# Substitutions in a nanobody against an Lrp/AsnC regulator

A lysine on a β-strand stands out in this site, which otherwise consists of helices and loops. The target is a bacterial Lrp/AsnC family transcriptional regulator, possibly just one domain of it, and the binder is a 117-residue nanobody. Every structure and binding change here came from computation, with nothing measured at the bench.

Target: MKDRQKRCKMRARHKRDKGYLFRIPGGMNMVKGYVLISLVPGLEENTLSQVRVIPGVKDVTLVFGRWDALVEVKSKTLHELSRLIISQIRGLQGIQSTETLVSGEL

Starting nanobody: QVQLQESGGGLVQAGGSLRLSCAASGSTSDIGAMGWYRQAPGKQRELVAVINSRGTYYADSVKGRFTISRDNAKNTVYLQMDSLRPEDTAVYYCNARAEYDPDVEYWGQGTQVTVSS

Predicted structure:
């Protein structure tokens, strides 16, 4: 049964400083995140090809372990990043689960 | 705003070829991906192919027969359709998605492709 909803948790970290926002060096005030994904067996190459063509996806790296790939994503705002992940990444048939990490400033 | 104009549809015999074109105009710097969908009578619209700066994607039903390509200077995307089958008969729609706003899509009016047996 592939009709079960997968629960996806979006984690975001906000710093509430006066006039200070998280910034990506050299960027145009973009929000960067990373999405760990696990893939449905047999659909890996098809699914990765689909992820690579999603706007806002900047890189896809295969990894070994409990996750299958790490996806670098960028958006103008945290809200838009969340919508990209929910509507375009998680909506793909070949994705089993995701975990999102939003970049913090060091 | 982005406007999309398809061309190149028509009637072709099975085994033949057609090349679809989709020209984008307007705020084209906002576009993050372009592609083609198709809808046969009585069926839901289905994704055919997508292209952006990072790669291409093809539905399994067209892989190896269709090729998507782009000309960035002309803001135009092409779908080369070879070895056409009657099952490829559909209205083909150009689609563009915004790079940084995931809810923003643009659609062309569609161009008919008919493949006779």
């Amino acid at each position: 049964m592939k009709d079960r909803q997968k629960r996806c948790k979006m984690r975001a970290r906000h710093k509430r400083d006066k006039g200070y926002l998280f910034r990506i060096p050299g960027g145009m005030n973009m929000v960067k995140g990373y999405v760990l994904i696990s893939l449905v067996p047999g659909l890996e190459e098809n699914t990765l090809s689909q992820v690579r063509v999603i706007p806002g996806v900047k890189d896809v790296t295969l990894v070994f372990g409990r996750w299958d790939a790490l996806v670098e994503v960028k958006s103008k705002t945290l809200h838009e990043l969340s919508r990209l992940i929910i509507s375009q990444i998680r909506g793909l048939q070949g994705i089993q689960s995701t975990e999102t990490l939003v970049s913090g400033e060091l | 705003q982005v406007q999309l104009q398809e061309s190149g549809g028509g009637l072709v015999q099975a085994g033949g070829s057609l090349r679809l074109s989709c020209a984008a105009s307007g705020s084209t710097s906002d576009i993050g991906a372009m592609g083609w969908y198709r809808q046969a009578p009585g069926k839901q619209r289905e994704l055919v192919a997508v292209i952006n700066s990072r790669g291409t994607y093809y539905a399994d039903s067209v892989k190896g027969r269709f090729t998507i390509s782009r000309d960035n200077a002309k803001n135009t995307v092409y779908l080369q359709m070879d070895s056409l089958r009657p099952e490829d008969t559909a209205v083909y729609y150009c689609n563009a998605r915004a790079e940084y706003d995931p809810d923003v899509e643009y659609w062309g009016q569609g161009t008919q492709v008919t493949v006779s047996s």

Numbering is sequential along each chain, not by an antibody scheme. Substitutions are always in the nanobody, and each variant was built on and compared with the running best.

Initially, CDR2 lay against the target's S49–K58 stretch and CDR1 touched target P55. CDR3 reached from there to target E80, R83 and L84.

## V50->N, G55->N and Y57->R

This CDR2 variant was predicted to bind far worse. V50 and Y57 had packed on target V53, which G55 only grazed. Polar replacements may suit that valine poorly, but the variant had no reliable pose to inspect.

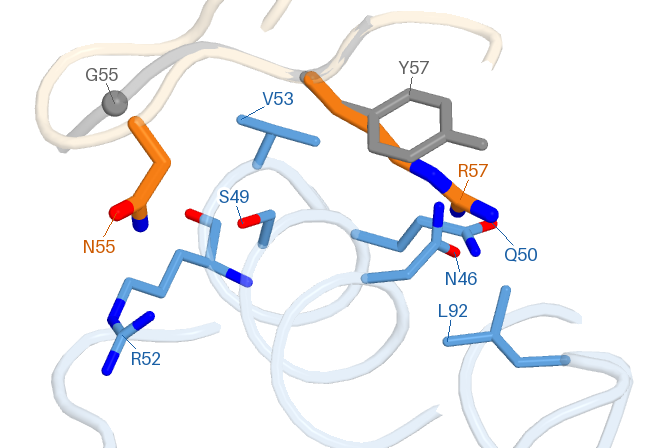
Y57->R and G55->N overlaid on the earlier pose near target Q50, R52 and V53, with old side chains gray, new ones orange and target residues blue. In every panel, a dashed line is a polar contact in that particular model; the text counts only contacts that most of the models share.

## N52->Y

Predicted affinity fell sharply with N52->Y. The asparagine had hydrogen-bonded to the backbone of target R52 and V53. Tyrosine could not be placed confidently in this background, so the cause remained unclear.

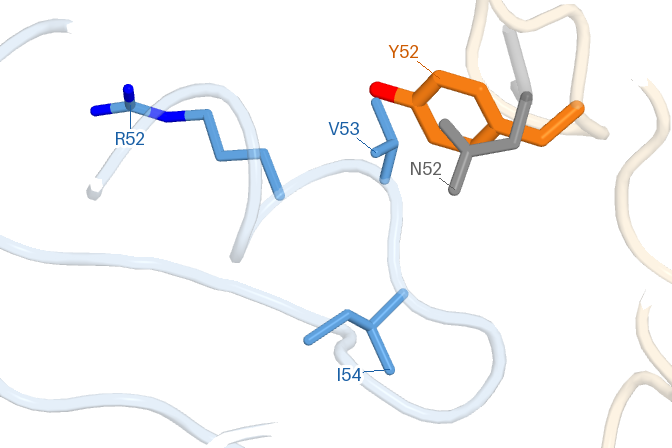
N52->Y beside target R52, V53 and I54.

## A33->K, V50->W and R97->F

These substitutions, one per CDR, came out far behind in the prediction, without a dependable pose. A33 and V50 had rested on target P55 and V53, while R97 skimmed P55 and Q88. Larger side chains may have crowded those nonpolar contacts.

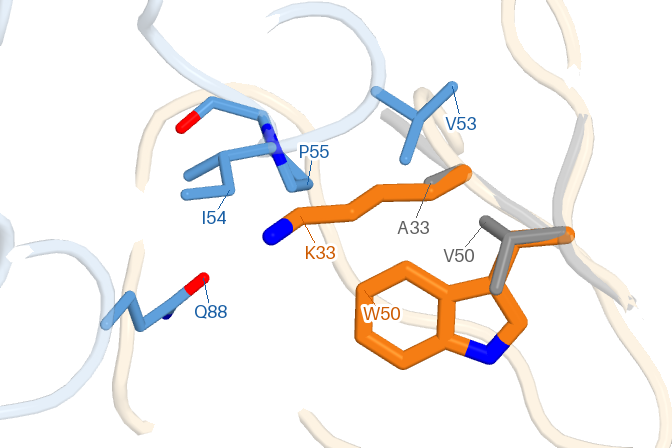
A33->K and V50->W overlaid on the earlier pose near target V53 and P55.

## G32->N and Y57->W

The pair was predicted to weaken binding greatly. G32 in CDR1 had only brushed target P55, whereas Y57 lay across target S49, Q50 and V53. Either could have been short of room, but no convincing complex emerged.

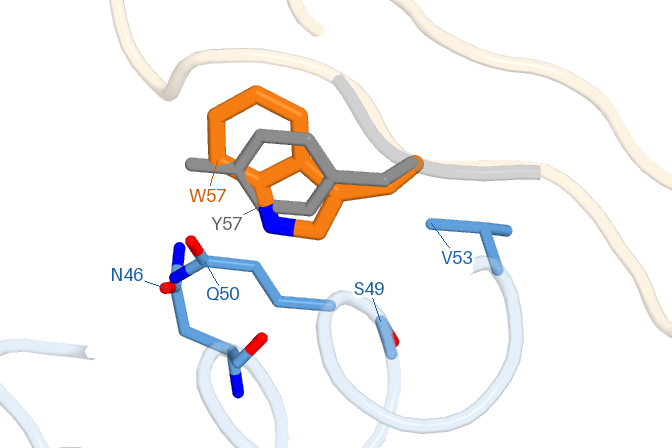
Y57->W overlaid on the earlier pose near target S49, Q50 and V53.

## D101->S

This CDR3 substitution was predicted to bind better and became the running best. The aspartate had sat near the similarly charged target E80. Serine made only glancing contact with E80 and K76, so the gain probably came from relieving repulsion.

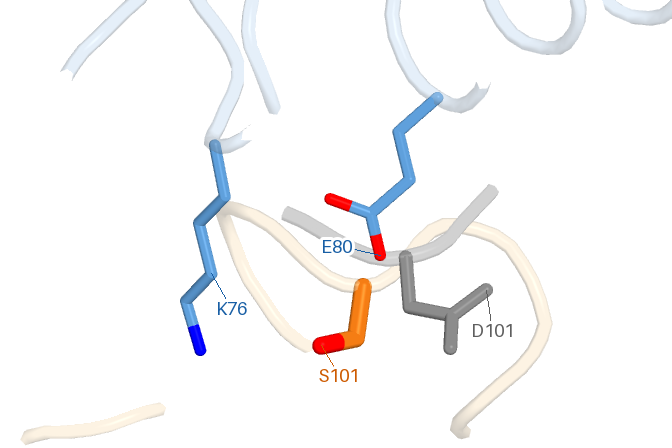
D101->S beside target K76 and E80.

## N52->R and D103->E

Predicted affinity decreased with this pair. E103 kept the salt bridge to target R83. The new arginine reached the backbone of target R52, I54 and V57, but brought positive charge near target K58, a plausible cost. Nanobody R54 also lost its hydrogen bond to target V57, and P102 its packing on target E80.

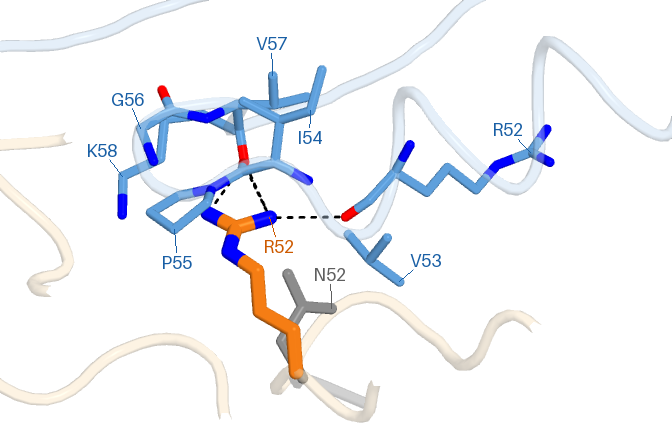
N52->R beside target R52 through K58.

## R54->E, Y57->M and S101->K

The variant was predicted to bind far more weakly. It removed R54's backbone hydrogen bond to target V57 and the ring at 57, and put lysine where serine had neared target K76 and E80. Without a trustworthy pose, these effects could not be separated.

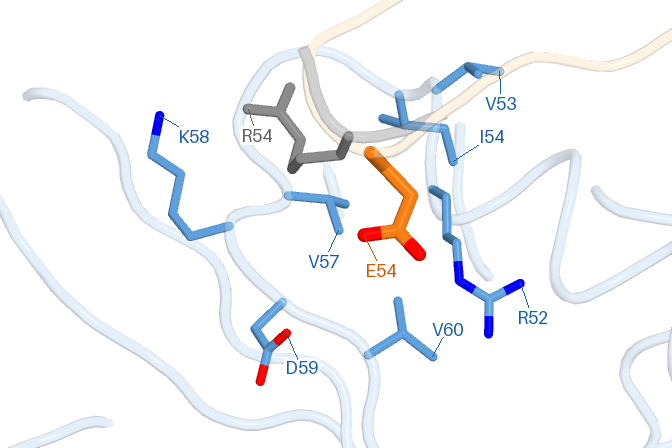
R54->E overlaid on the earlier pose near target V57 and K58.

## Y100->R

Y100->R alone was predicted to bind much worse. This CDR3 tyrosine had packed on target M30, K74 and K76 and hydrogen-bonded to K58. No firm pose resulted, but an arginine among three lysines would likely be repelled.

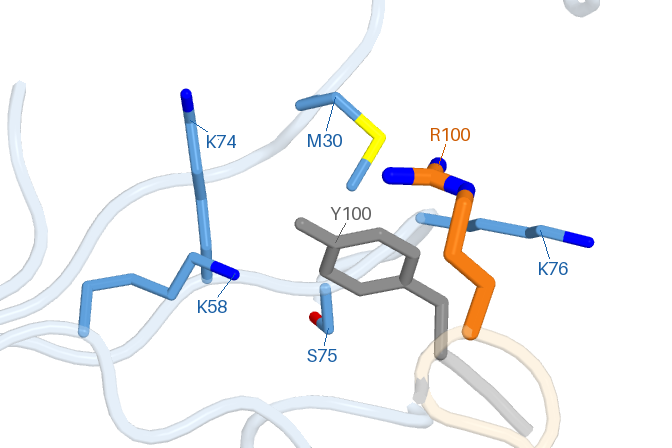
Y100->R overlaid on the earlier pose near target M30, K58, K74 and K76.

## G55->A, Y100->R and D103->G

This combination came out far behind in the prediction, with its placement unresolved. It also gave up D103's salt bridge to target R83. Since Y100->R had been damaging by itself, the result said little about the other substitutions.

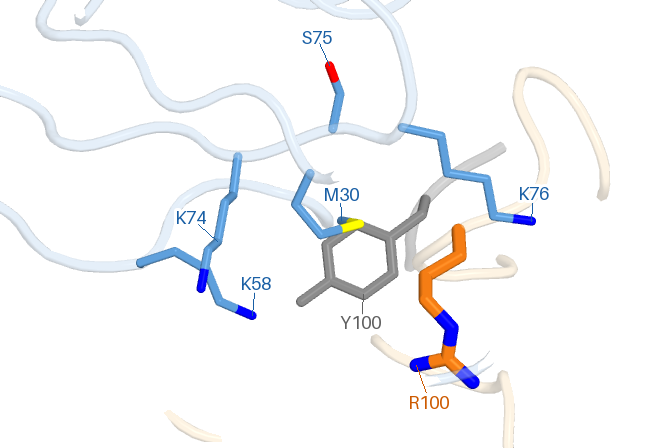
Y100->R, from the triple variant, overlaid on the earlier pose near target M30, K58 and K76.

## A33->V, R54->G and R97->Q

Predicted affinity dropped steeply for this variant. In the running best, A33 and R97 packed on target P55, R97 hydrogen-bonded to target Q88, and R54 lay on target V57 and K58. All three positions changed and no reliable pose remained, leaving the cause open.

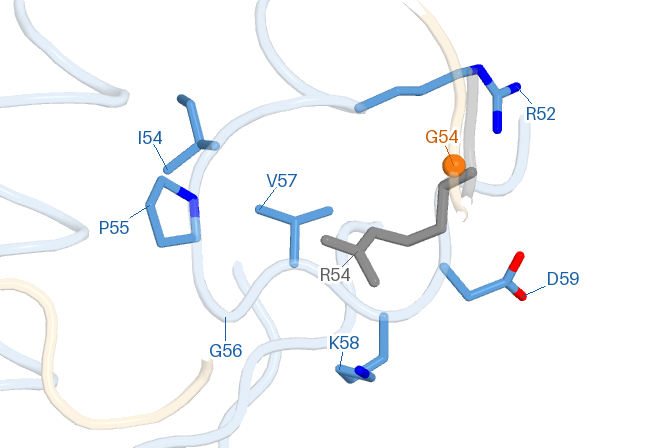
R54->G beside target V57 and K58.

## R97->Y

R97->Y was predicted to weaken binding severely. Arginine had offered a flexible stem to target P55 and a polar tip to target Q88. A rigid ring may not manage both, though no confident structure was available to check.

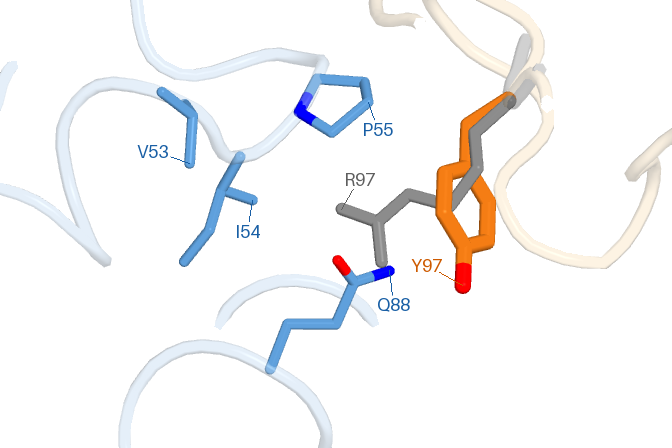
R97->Y overlaid on the earlier pose near target P55 and Q88.

## G55->L, R97->K and E99->R

Together these were predicted to bind far worse, and the pose was uncertain. Besides adding bulk near target V53 and shortening residue 97, they reversed the charge of E99, the CDR3 salt-bridge partner of target K58.

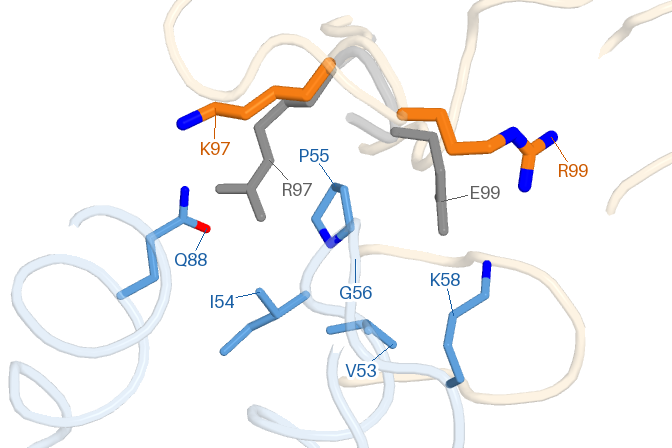
E99->R and R97->K overlaid on the earlier pose near target P55, K58 and Q88.

## E99->K

E99->K came out behind in the prediction. The main-chain hydrogen bond with target G56 survived, but a second bond to G56, the packing on P55 and the K58 salt bridge disappeared. R97 also lost its bond to target Q88. This suggested that position 99 benefits from an acid facing the lysine.

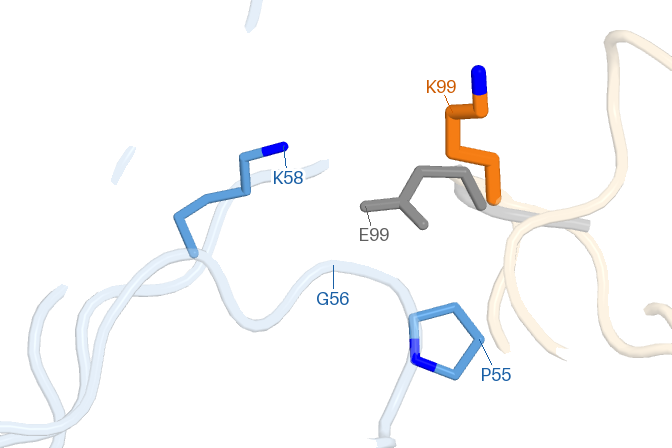
E99->K beside target P55, G56 and K58.

## S53->E and S101->Y

The pair was predicted to bind more tightly and became the running best. The pose shifted, and Y101 packed on target K76, which serine had scarcely reached. E53 in CDR2 only grazed target F22, where S53 had lacked any steady contact. The ring's packing may have helped, but neither substitution was tested alone.

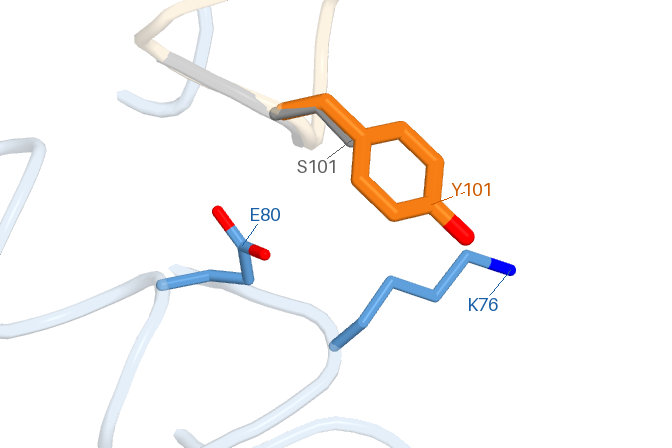
S101->Y near target K76 and E80, with the old binder overlaid on the new pose.

## N52->Y, G55->N and Y100->F

Predicted affinity increased greatly, making this the running best. The pose shifted again. Y52 packed along target V53, I54 and P55 and hydrogen-bonded to the G56 backbone and to K58. N55 rested on target R52. F100 kept target M30 and K76 but, lacking a hydroxyl, lost the bond to K58.

Elsewhere, E53 gained a salt bridge to target K58 and Y57 a hydrogen bond to target N46. Nanobody R54 withdrew from target V57 and K58, ending a like-charge pairing.

N52->Y alone had been predicted to bind far worse in the starting design. Its effect apparently depended on the surrounding substitutions and pose, and no single change could take the credit here.

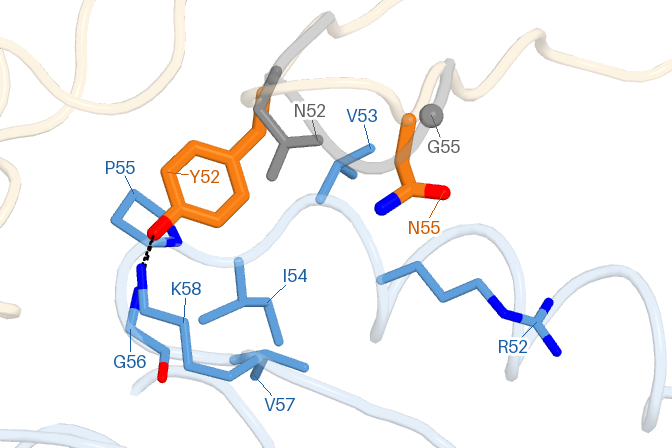
N52->Y and G55->N beside target R52 through K58.

## E53->D, E99->Y and Y101->V

This variant was predicted to bind much more weakly. Both salt bridges to target K58 vanished, as did Y52's hydrogen bond to it. Aspartate was perhaps too short to reach, and Y99 only skimmed target P55. V101 hardly met target E80, on which Y101 had by then packed. New packing of F100 on target S75 and P102 on target Q88 evidently did not compensate.

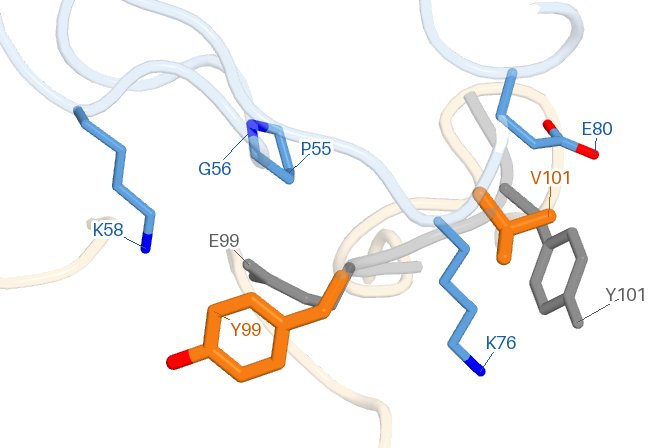
E99->Y and Y101->V near target P55, K58 and E80.

## V50->I

V50->I left predicted affinity about the same, and valine was retained. Isoleucine packed on target V53 just as valine had. R97's hydrogen bond to target Q88 was lost, suggesting that this bond alone mattered little.

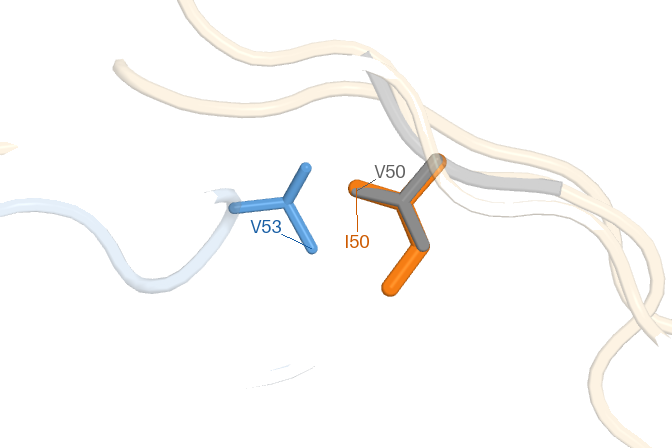
V50->I beside target V53.

## V50->L, Y52->V and D103->G

These substitutions came out far behind in the prediction. L50 and V52 still packed on target V53, but Y52's contacts with target I54, P55, G56 and K58 were gone, along with D103's salt bridge to target R83. P102's backbone hydrogen bond moved from target Q88 to R83, and R97 lost Q88 too. The missing ring and acid were the likeliest costs.

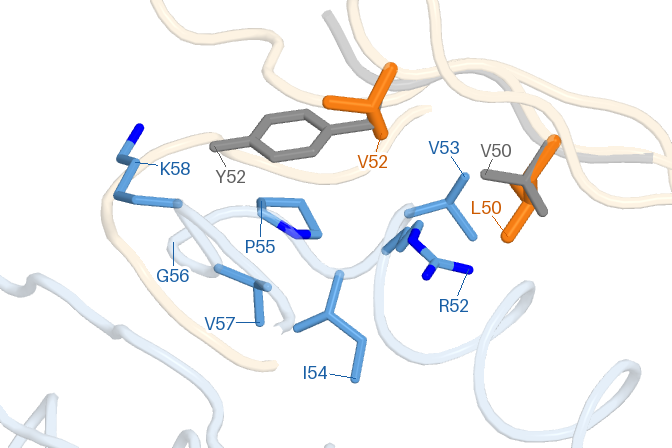
Y52->V and V50->L beside target R52 through K58.

## The best design

The overall best carried N52->Y, S53->E, G55->N, Y100->F and D101->Y, the last by way of serine. It was predicted to bind far better than the start, with a confidently modelled interface.

Final nanobody: QVQLQESGGGLVQAGGSLRLSCAASGSTSDIGAMGWYRQAPGKQRELVAVIYERNTYYADSVKGRFTISRDNAKNTVYLQMDSLRPEDTAVYYCNARAEFYPDVEYWGQGTQVTVSS

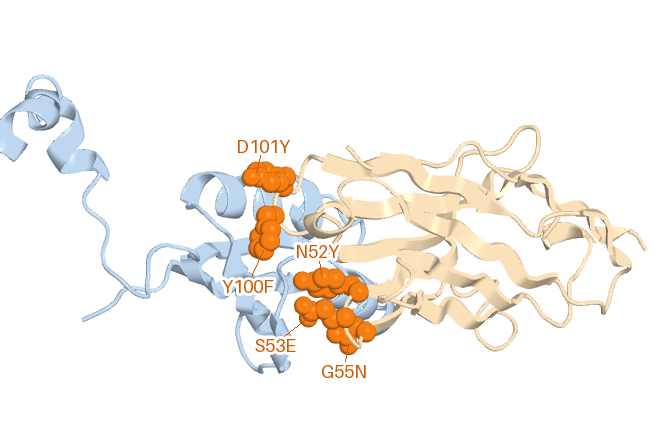
The whole final complex, with the target pale blue, the nanobody pale orange and side chains that differ from the start as orange spheres.

## What this target wants

The predictions favored surrounding target K58 with partners: glutamates at nanobody positions 53 and 99 and, in the shifted pose, tyrosine at 52. Target V53 and P55 were covered by that ring, A33, valine or isoleucine at 50, Y57 and the stem of R97, while N55 lay on target R52.

In CDR3, the favored design put aromatic rings at 100 and 101 against target M30, K76 and E80. P102 packed on target E80, R83 and L84, and an acid at 103 paired with R83. Several of these preferences rested on combined substitutions or untouched residues.

The predictions argued against positive charge at 99 or 100 near the target's lysines, aspartate at 101 beside target E80, and tyrosine in place of R97. Position 52 needed judging together with its neighbors, since the same tyrosine appeared in one of the largest predicted losses and in the largest predicted gain.